The surface this nanobody covers on its target, a histidine kinase from Eubacteriales, consists of one face of a helix, a neighbouring strand and the loop between them. Acidic side chains lie among hydrophobic ones here, and the strand offers backbone groups for hydrogen bonding.

Target sequence: MSALENGAARLCPERFDFVAFLETVAGRLLIDTPEADFVLEYQLPEHPVYVNTDKGRMEQVLDNLIVNAKHNTSPGGILKLSLLEKEGLLDFSIFNQGTPIPEESLPKIWSKFYRDRNSKYSGSGLGLAIVAQVLGMQHLAYGAENHPGGVTFYFSIPTVK

Starting nanobody sequence: QVQLVESGGGLVQPGGSLRLSCAASGSIFRNSWMGWYRQAPGKQRELVAHITSSGITIYADSVKGRFTISRDNAKNTVYLQMNSLKPEDTAVYYCNEYKSRPDGVLVLTFSNANSWGQGTQVTVSS

A model of the two together, with the target as the first chain:
Amino acid sequence: MSALENGAARLCPERFDFVAFLETVAGRLLIDTPEADFVLEYQLPEHPVYVNTDKGRMEQVLDNLIVNAKHNTSPGGILKLSLLEKEGLLDFSIFNQGTPIPEESLPKIWSKFYRDRNSKYSGSGLGLAIVAQVLGMQHLAYGAENHPGGVTFYFSIPTVK
Amino acid sequence: QVQLVESGGGLVQPGGSLRLSCAASGSIFRNSWMGWYRQAPGKQRELVAHITSSGITIYADSVKGRFTISRDNAKNTVYLQMNSLKPEDTAVYYCNEYKSRPDGVLVLTFSNANSWGQGTQVTVSS
């Protein structure tokens, strides 16, 4: 039984530079897939941005979102990671060019009960549920949004000094 | 266009060291990502190490602890210090630079883009 299911889970918040953190996580995944057939784009602040969250759990979130985006990016398509500072928040988004999520499925993709047998998002079937669980237990806003030719997943983290 | 010229390769015995250099003809911005790649005969090109815009260095497991990537922005040059070389490190080594577009977006392309040079051969044999 996982620590999260027992209610015995502990959040271990710490202050860290989220910009450097994202670059570390994304860089590790670049080394793991050197022949990926996509164009990777980054839009990041040119300065550190500090947050106070559970770094290990946020790594789990990023791993799941990045793997999901890699799996669902069309060949030769764009995968874009963005951090935007706004009004005491750091907005993370990851966009991939690919088949949009069916509109009726958008509210359901976060549930571990979601089993879209025809879904093109057939990678780790529990990855988005883990993302929702971790972000929810930390009371962080998150979601997904369709665009012409792609999908964006996003969350926001309050910044600290 | 930025041209990248790799140098410093050669023949070396197992356990030896080499220092590779990658000179850019244009400027390297502080927020550029730089990577070293290698391709052995009959294999796909693989990322060996890179240095992020914030200065974070990341290495493939096979070279961790033996190779060090660094950069000198004043010389527009990136280095790969290779120590404790093994026969399995034999490959052509390439560098690549990922620059910001005018809108501040860093673009990383792993296809056969025009940014790949001739590379520099590293051969580790007795």
């Amino acid at each position: 039984m996982s620590a999260l299911e027992n209610g015995a889970a502990r959040l271990c918040p710490e202050r860290f530079d989220f910009v450097a953190f994202l670059e570390t996580v994304a860089g590790r995944l670049l080394i793991d897939t050197p022949e990926a057939d996509f164009v990777l784009e980054y839009q990041l602040p040119e300065h550190p941005v500090y947050v106070n969250t559970d770094k290990g759990r946020m790594e789990q979130v990023l791993d799941n979102l990045i793997v999901n985006a890699k799996h669902n990016t069309s060949p030769g398509g764009i995968l874009k990671l963005s951090l935007l500072e706004k009004e005491g928040l750091l907005d993370f988004s990851i966009f991939n060019q690919g088949t949009p999520i069916p509109e009726e499925s958008l509210p359901k993709i976060w549930s571990k009960f979601y089993r879209d047998r025809n879904s093109k998002y057939s990678g780790s079937g529990l990855g988005l549920a883990i993302v929702a669980q971790v972000l929810g237990m930390q009371h962080l806003a998150y979601g997904a949004e369709n665009h012409p030719g792609g999908v964006t997943f996003y969350f926001s983290i309050p910044t600290v000094k | 266009q930025v041209q990248l010229v790799e140098s410093g390769g050669g023949l070396v015995q197992p356990g030896g060291s080499l220092r590779l250099s990658c000179a850019a003809s244009g400027s390297i911005f502080r927020n550029s990502w730089m990577g070293w790649y290698r391709q052995a005969p009959g294999k796909q090109r693989e990322l060996v190490a890179h240095i992020t815009s914030s200065g974070i260095t990341i290495y493939a497991d096979s070279v961790k602890g033996r190779f060090t990537i660094s950069r000198d922005n004043a010389k527009n040059t990136v280095y790969l210090q290779m120590n404790s070389l093994k026969p399995e490190d034999t490959a052509v080594y390439y560098c690549n630079e990922y620059k910001s577009r005018p809108d501040g977006v860093l673009v990383l392309t792993f296809s056969n883009a025009n940014s790949w040079g001739q590379g520099t051969q590293v051969t580790v044999s007795s």

Residues are numbered sequentially along each chain, not by an antibody scheme. Every structure and every effect on binding described here comes from computation rather than experiment.

In the starting design, the binder's CDR2 loop lies against the target helix, from A20 to I31, while its CDR3 loop runs alongside the target strand, from L40 to Q43. Each step makes one swap in the reference, meaning the best design so far, and is judged against it. Swapped residues always belong to the binder.

Q: Is there any predicted binding penalty from I56→L, in CDR2?

A: Yes, a penalty. I56 rests against target A20, whereas the leucine variant cannot be placed reliably on the target. The two side chains are equal in size and similarly hydrophobic, so the position of the branch may matter against this helix. The starting design remains the reference.

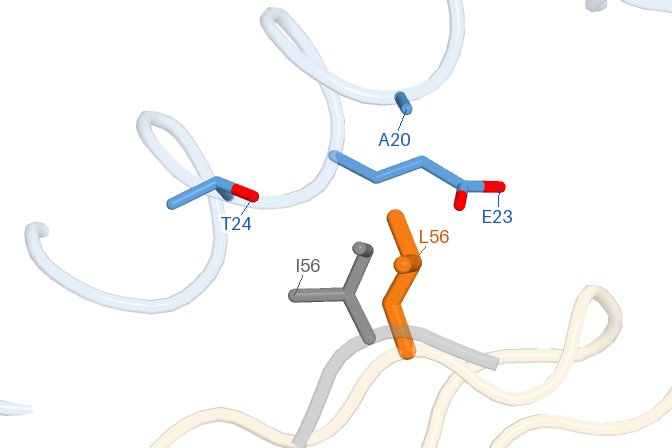
The I56→L swap beside target A20, E23 and T24, with the old side chain in gray, the new one in orange and target residues in blue. The close-ups each come from a single predicted structure, whose polar contacts are dashed; the text counts only contacts that most of the models share.

Q: Is modelled binding to the target worse or better with T52→D, in CDR2?

A: Worse. T52 sits against target E23 and hydrogen-bonds to it, and with aspartate no dependable binding arrangement emerges. A likely reason is that the swap replaces a hydrogen-bond donor with a negative charge next to an acidic side chain. T52 stays.

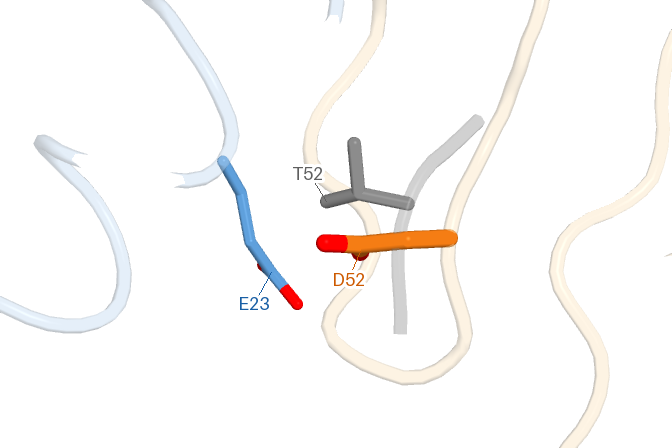
T52→D near target E23, with the variant laid onto the earlier design's pose.

Q: How is the computed thermodynamic favourability of binding affected by V105→L, in CDR3?

A: It goes down. V105 nestles against E41 and Q43 on the target strand, but the variant's position is uncertain. Leucine reaches further than valine and may fit poorly between these neighbours. The swap is dropped.

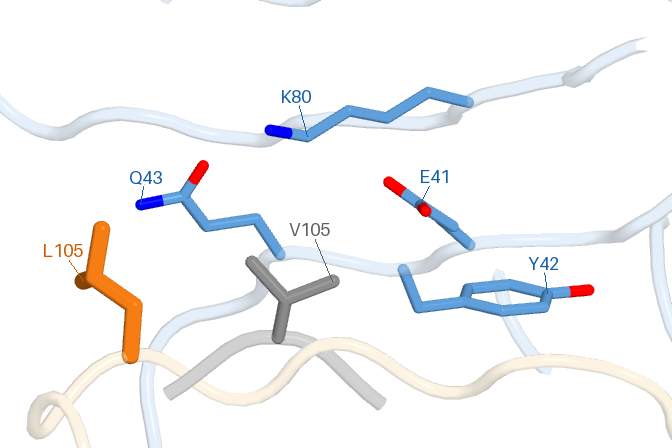
V105→L, superimposed on the earlier design's pose, with target E41, Y42, Q43 and K80.

Q: How would you characterise the predicted effect of T52→V, in CDR2, on binding?

A: Unfavourable: predicted binding suffers, and no convincing complex emerges. Valine has nearly the shape of threonine but lacks the hydroxyl that can bond to target E23. Together with the aspartate result, this suggests that the position needs a hydrogen-bond donor, and that shape alone is insufficient. The reference keeps T52.

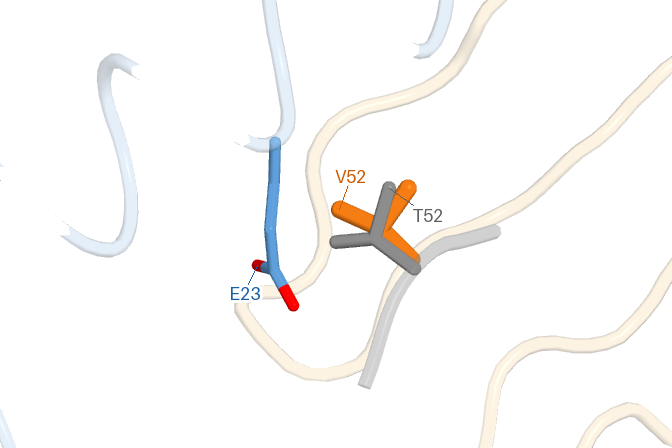
T52→V next to target E23.

Q: Is the L108→M variant, altered in CDR3, worth pursuing for binding?

A: No, it is predicted to bind worse. L108 makes a backbone hydrogen bond with target L40, while the methionine variant has no trustworthy placement. Methionine has the same backbone groups, so that bond does not explain the loss, though a more flexible side chain might support the pairing less well. The reference is unchanged.

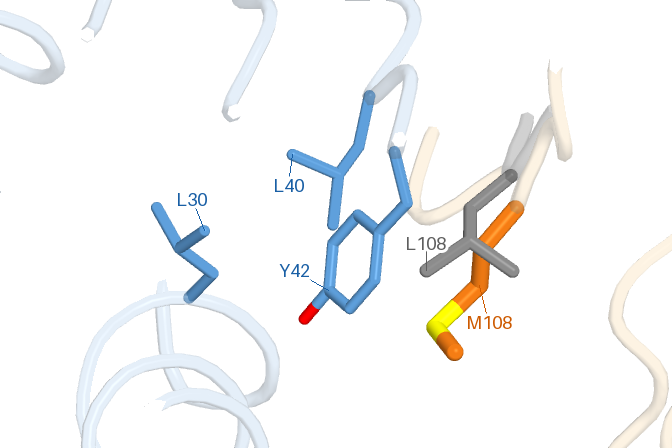
L108→M with target L30, L40 and Y42.

Q: Does L106→P, in CDR3, carry any computed binding penalty?

A: Yes, it does. The backbone of L106 hydrogen-bonds to that of target Y42, and with proline the binder's location becomes unclear. Proline lacks an amide hydrogen and restricts the backbone's shape, so it probably disturbs the pairing with the target strand. L106 is retained.

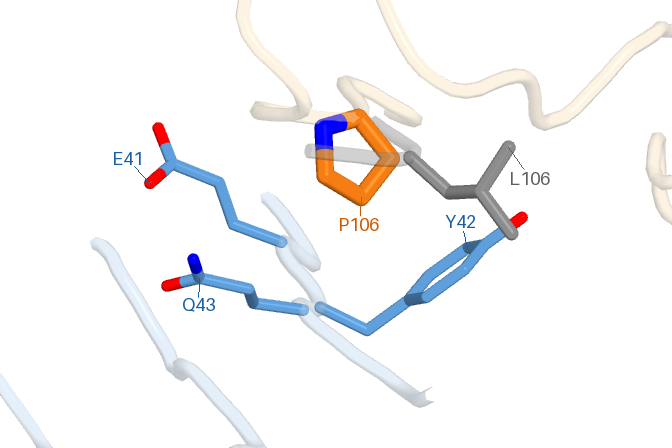
L106→P alongside target E41, Y42 and Q43.

Q: Is binding expected to be worse or better with V107→A, in CDR3?

A: Worse. V107 leans on target E41, and the alanine variant yields no reliable complex. Alanine offers less contact surface and favours an extended backbone less than valine does, either of which could contribute. V107 stays.

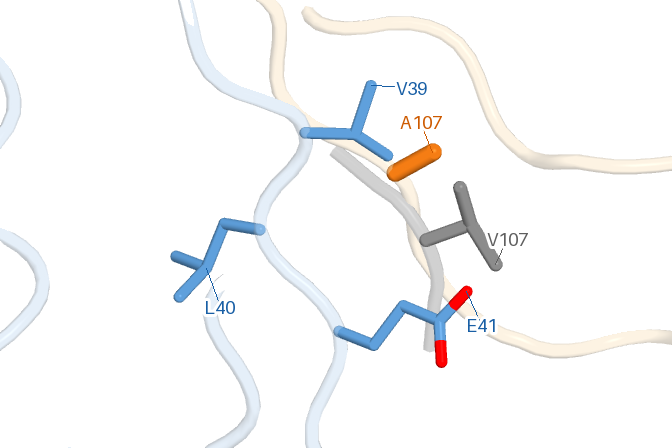
V107→A beside target V39, L40 and E41.

Q: What happens to the modelled favourability of binding with L106→E, in CDR3?

A: It falls. The variant's placement is too doubtful to say whether the backbone bond to target Y42 survives. Glutamate could in principle make that bond, but it brings a negative charge to a region that already holds target E41 and E46, which may be the difficulty. The starting design is still the reference.

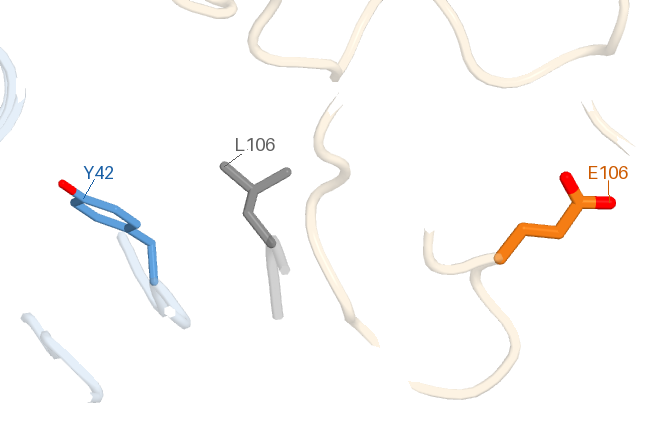
L106→E near target Y42, with the variant overlaid on the earlier design's pose.

Q: How would you describe the computed effect of S54→R, in CDR2, on binding?

A: Strongly favourable: predicted binding improves by a large margin. Serine hydrogen-bonds to target E23. Arginine forms salt bridges with target D17 and E23 and also lies against V19. Its long, positively charged side chain appears well matched to an acidic patch that serine can only partly reach. This variant becomes the reference.

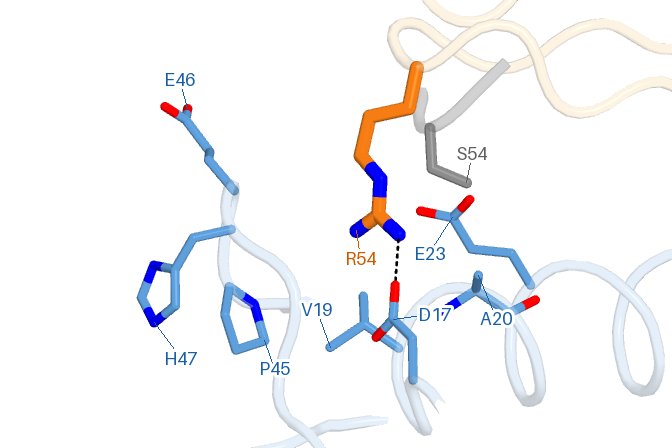
S54→R among target residues including D17, V19, A20 and E23.

Q: For binding, is the CDR3 variant T109→L worth pursuing?

A: No, it is predicted to bind far worse. T109 only grazes target V39, yet the leucine variant cannot be positioned with any certainty. So slight a contact does not explain so large a loss. One possibility is that threonine, branched close to the backbone, helps keep this stretch extended. The swap is discarded.

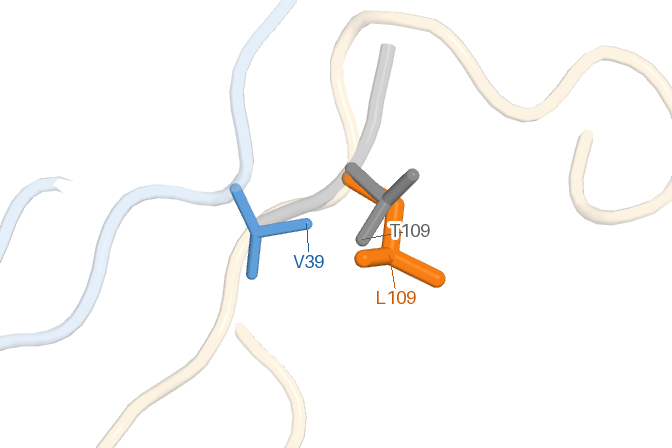
T109→L next to target V39.

Q: Is any binding penalty expected from L108→Y, in CDR3?

A: None; the prediction is a bonus. Leucine has a backbone hydrogen bond with target L40, while tyrosine only brushes L40 in this model. Elsewhere, binder R54 gains contact with target A20, binder R101 is no longer close to the like charge of target K80, and binder V107 loses contact with target E41. The local contacts do not explain the gain, which may involve a small resettling of the interface. Y108 joins R54 in the reference.

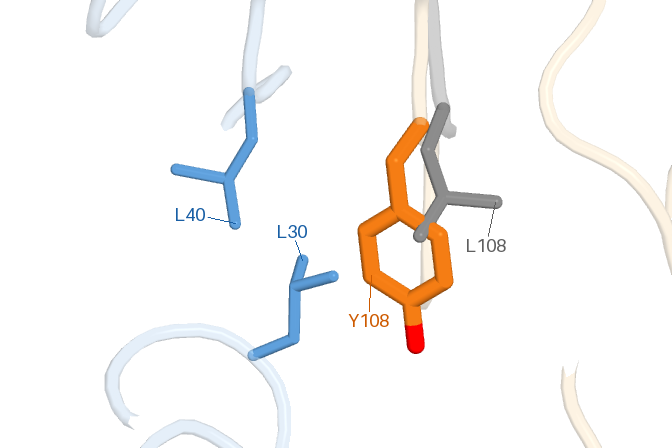
L108→Y with target L30 and L40.

Q: Does I58→V, in CDR2, make predicted binding worse or better?

A: Better. Valine touches the same target helix residues as isoleucine, namely T24, G27, R28 and I31, while binder R54 loses its contact with target V19. These contacts give no clear reason for the gain, though a side chain shorter by one carbon may sit more comfortably against the helix. The reference now carries R54, V58 and Y108.

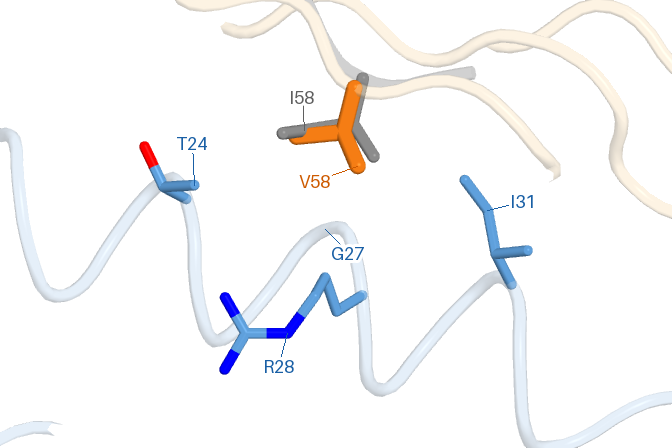
I58→V against target T24, G27, R28 and I31.

Q: How does T109→L, made in CDR3 of this newer reference, affect the computed favourability of binding?

A: It goes down. This time leucine settles against target V39, which threonine scarcely reaches, and binder V107 regains contact with target E41. Added contact therefore need not mean a better design. Leucine loses in both backgrounds, consistent with threonine helping to shape the loop. T109 stays.

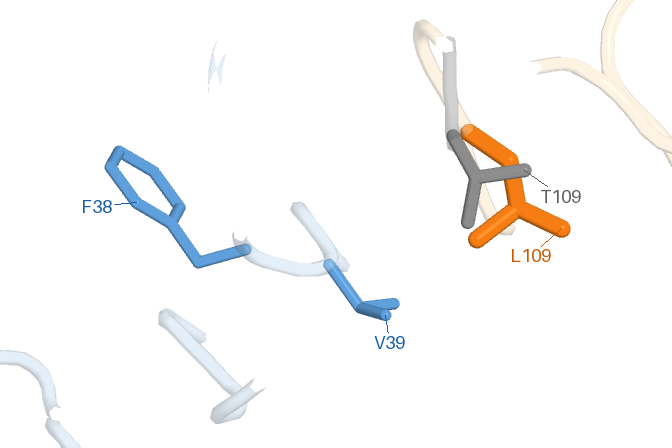
T109→L beside target F38 and V39.

Q: How would you characterise the modelled effect of L106→F, in CDR3, on binding?

A: Neutral: predicted binding is essentially unaltered. Leucine's backbone bond to target Y42 gives way to light contact between phenylalanine and target Y42 and E46. Set beside the proline and glutamate steps, made in an earlier reference, this suggests that the position tolerates an uncharged residue suited to an extended backbone. With nothing gained, L106 remains.

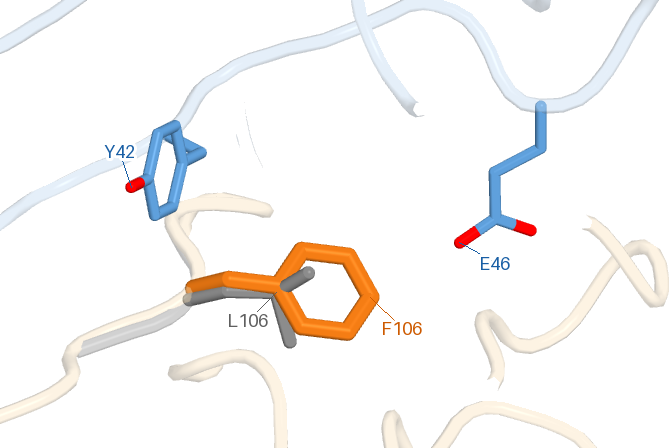
L106→F with target Y42 and E46.

Q: Is the D103→G variant, altered in CDR3, worth pursuing?

A: Not for binding, which is predicted to be about the same. Aspartate just skims target Q43, and glycine just skims target E46. The position seems to lie at the fringe of the interface, where losing a side chain costs little. The reference keeps D103.

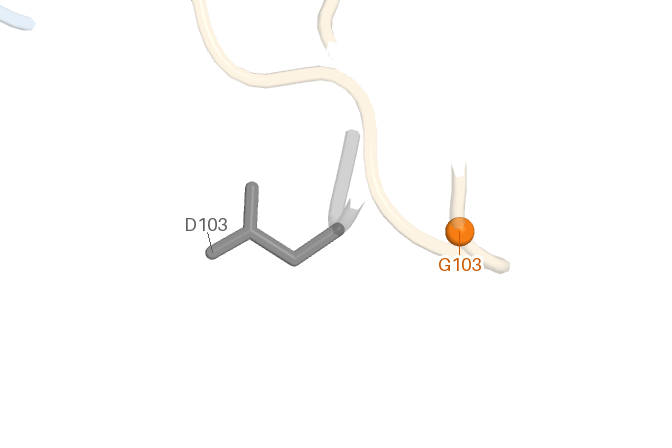
D103→G, with the old binder laid onto the new pose and no target residue close enough to draw.

Q: Is there any computed binding penalty from R54→S, in CDR2?

A: Yes, a penalty. Returning to serine trades the salt bridges with target D17 and E23 for a hydrogen bond to E23. Arginine no longer touches target V19 in this reference, so the reversal supports the idea that charge pairing is the main source of its advantage. R54 is kept.

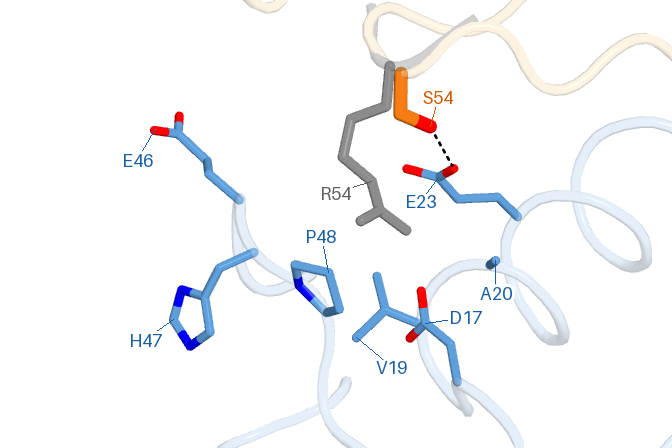
R54→S among target residues including D17, V19, A20 and E23.

Q: Is expected binding worse or better with D103→F, in CDR3?

A: Neither; it is about unchanged. A glancing contact with target Q43 is replaced by one with target E46. Aspartate, glycine and a bulky aromatic residue all fare alike, which suggests that this side chain contributes little to the interface. The swap is not adopted.

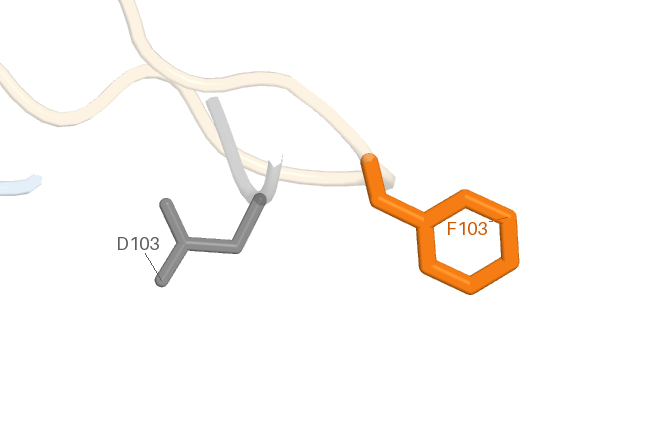
D103→F, with the old binder superimposed on the new pose and no target residue near enough to show.

Q: How does the predicted thermodynamic favourability of binding respond to H50→S, in CDR2?

A: It is essentially unaffected. Histidine lies against target G27 and L30, whereas serine hardly reaches G27. Binder R54 regains contact with target V19, and binder W33 loses contact with target L44. These changes may offset one another, or the histidine contacts may simply matter little. H50 stays.

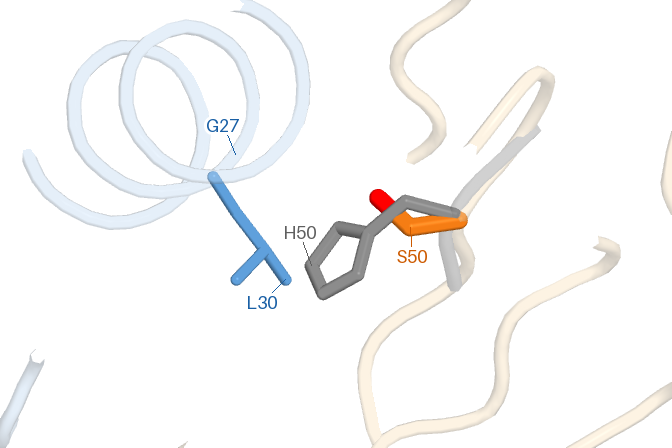
H50→S facing target G27 and L30.

The best design overall carries S54→R, I58→V and L108→Y, and is predicted to bind far better than the starting nanobody.

Final sequence: QVQLVESGGGLVQPGGSLRLSCAASGSIFRNSWMGWYRQAPGKQRELVAHITSRGITVYADSVKGRFTISRDNAKNTVYLQMNSLKPEDTAVYYCNEYKSRPDGVLVYTFSNANSWGQGTQVTVSS

Its interface is modelled with confidence. Here binder Y108 rests against target L30 and L40 and makes the backbone hydrogen bond to L40, while binder R101 is again near target K80. Both details differ from the model in which tyrosine first appears, so explanations for that swap remain tentative.

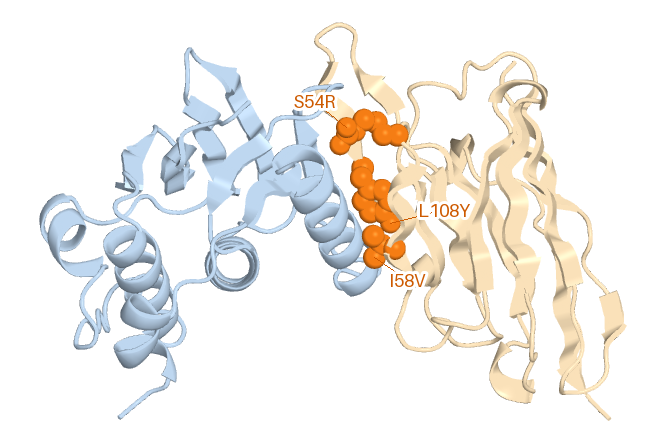
The whole final complex, with the target in pale blue, the binder in pale orange and the side chains that differ from the start as orange spheres.

Along the target helix, the predictions favour a binder that complements the acidic patch: a long, positive side chain at 54 to reach target D17 and E23, and a small hydrogen-bond donor, threonine, at 52. Compact branched side chains suit the helix face, with isoleucine preferred to leucine at 56 and valine to isoleucine at 58.

Along the target strand, they favour a CDR3 whose backbone pairs with target Y42 and L40 through positions 106 and 108. Leucine or phenylalanine suits 106, tyrosine does best of the residues tried at 108, and V105, V107 and T109 are worth keeping. Binder W33 touches both helix and strand, R101 forms a salt bridge with target E41, L47 and Y98 cover target L30, and Q44 and F110 meet the connecting loop, although no swap tests these residues.

The swaps to avoid, by these predictions, are an acid at 52 or 106, loss of the hydroxyl at 52, proline at 106, alanine at 107, methionine at 108, and leucine at 56, 105 or 109. Positions 50 and 103 accept the swaps tried, with no predicted gain.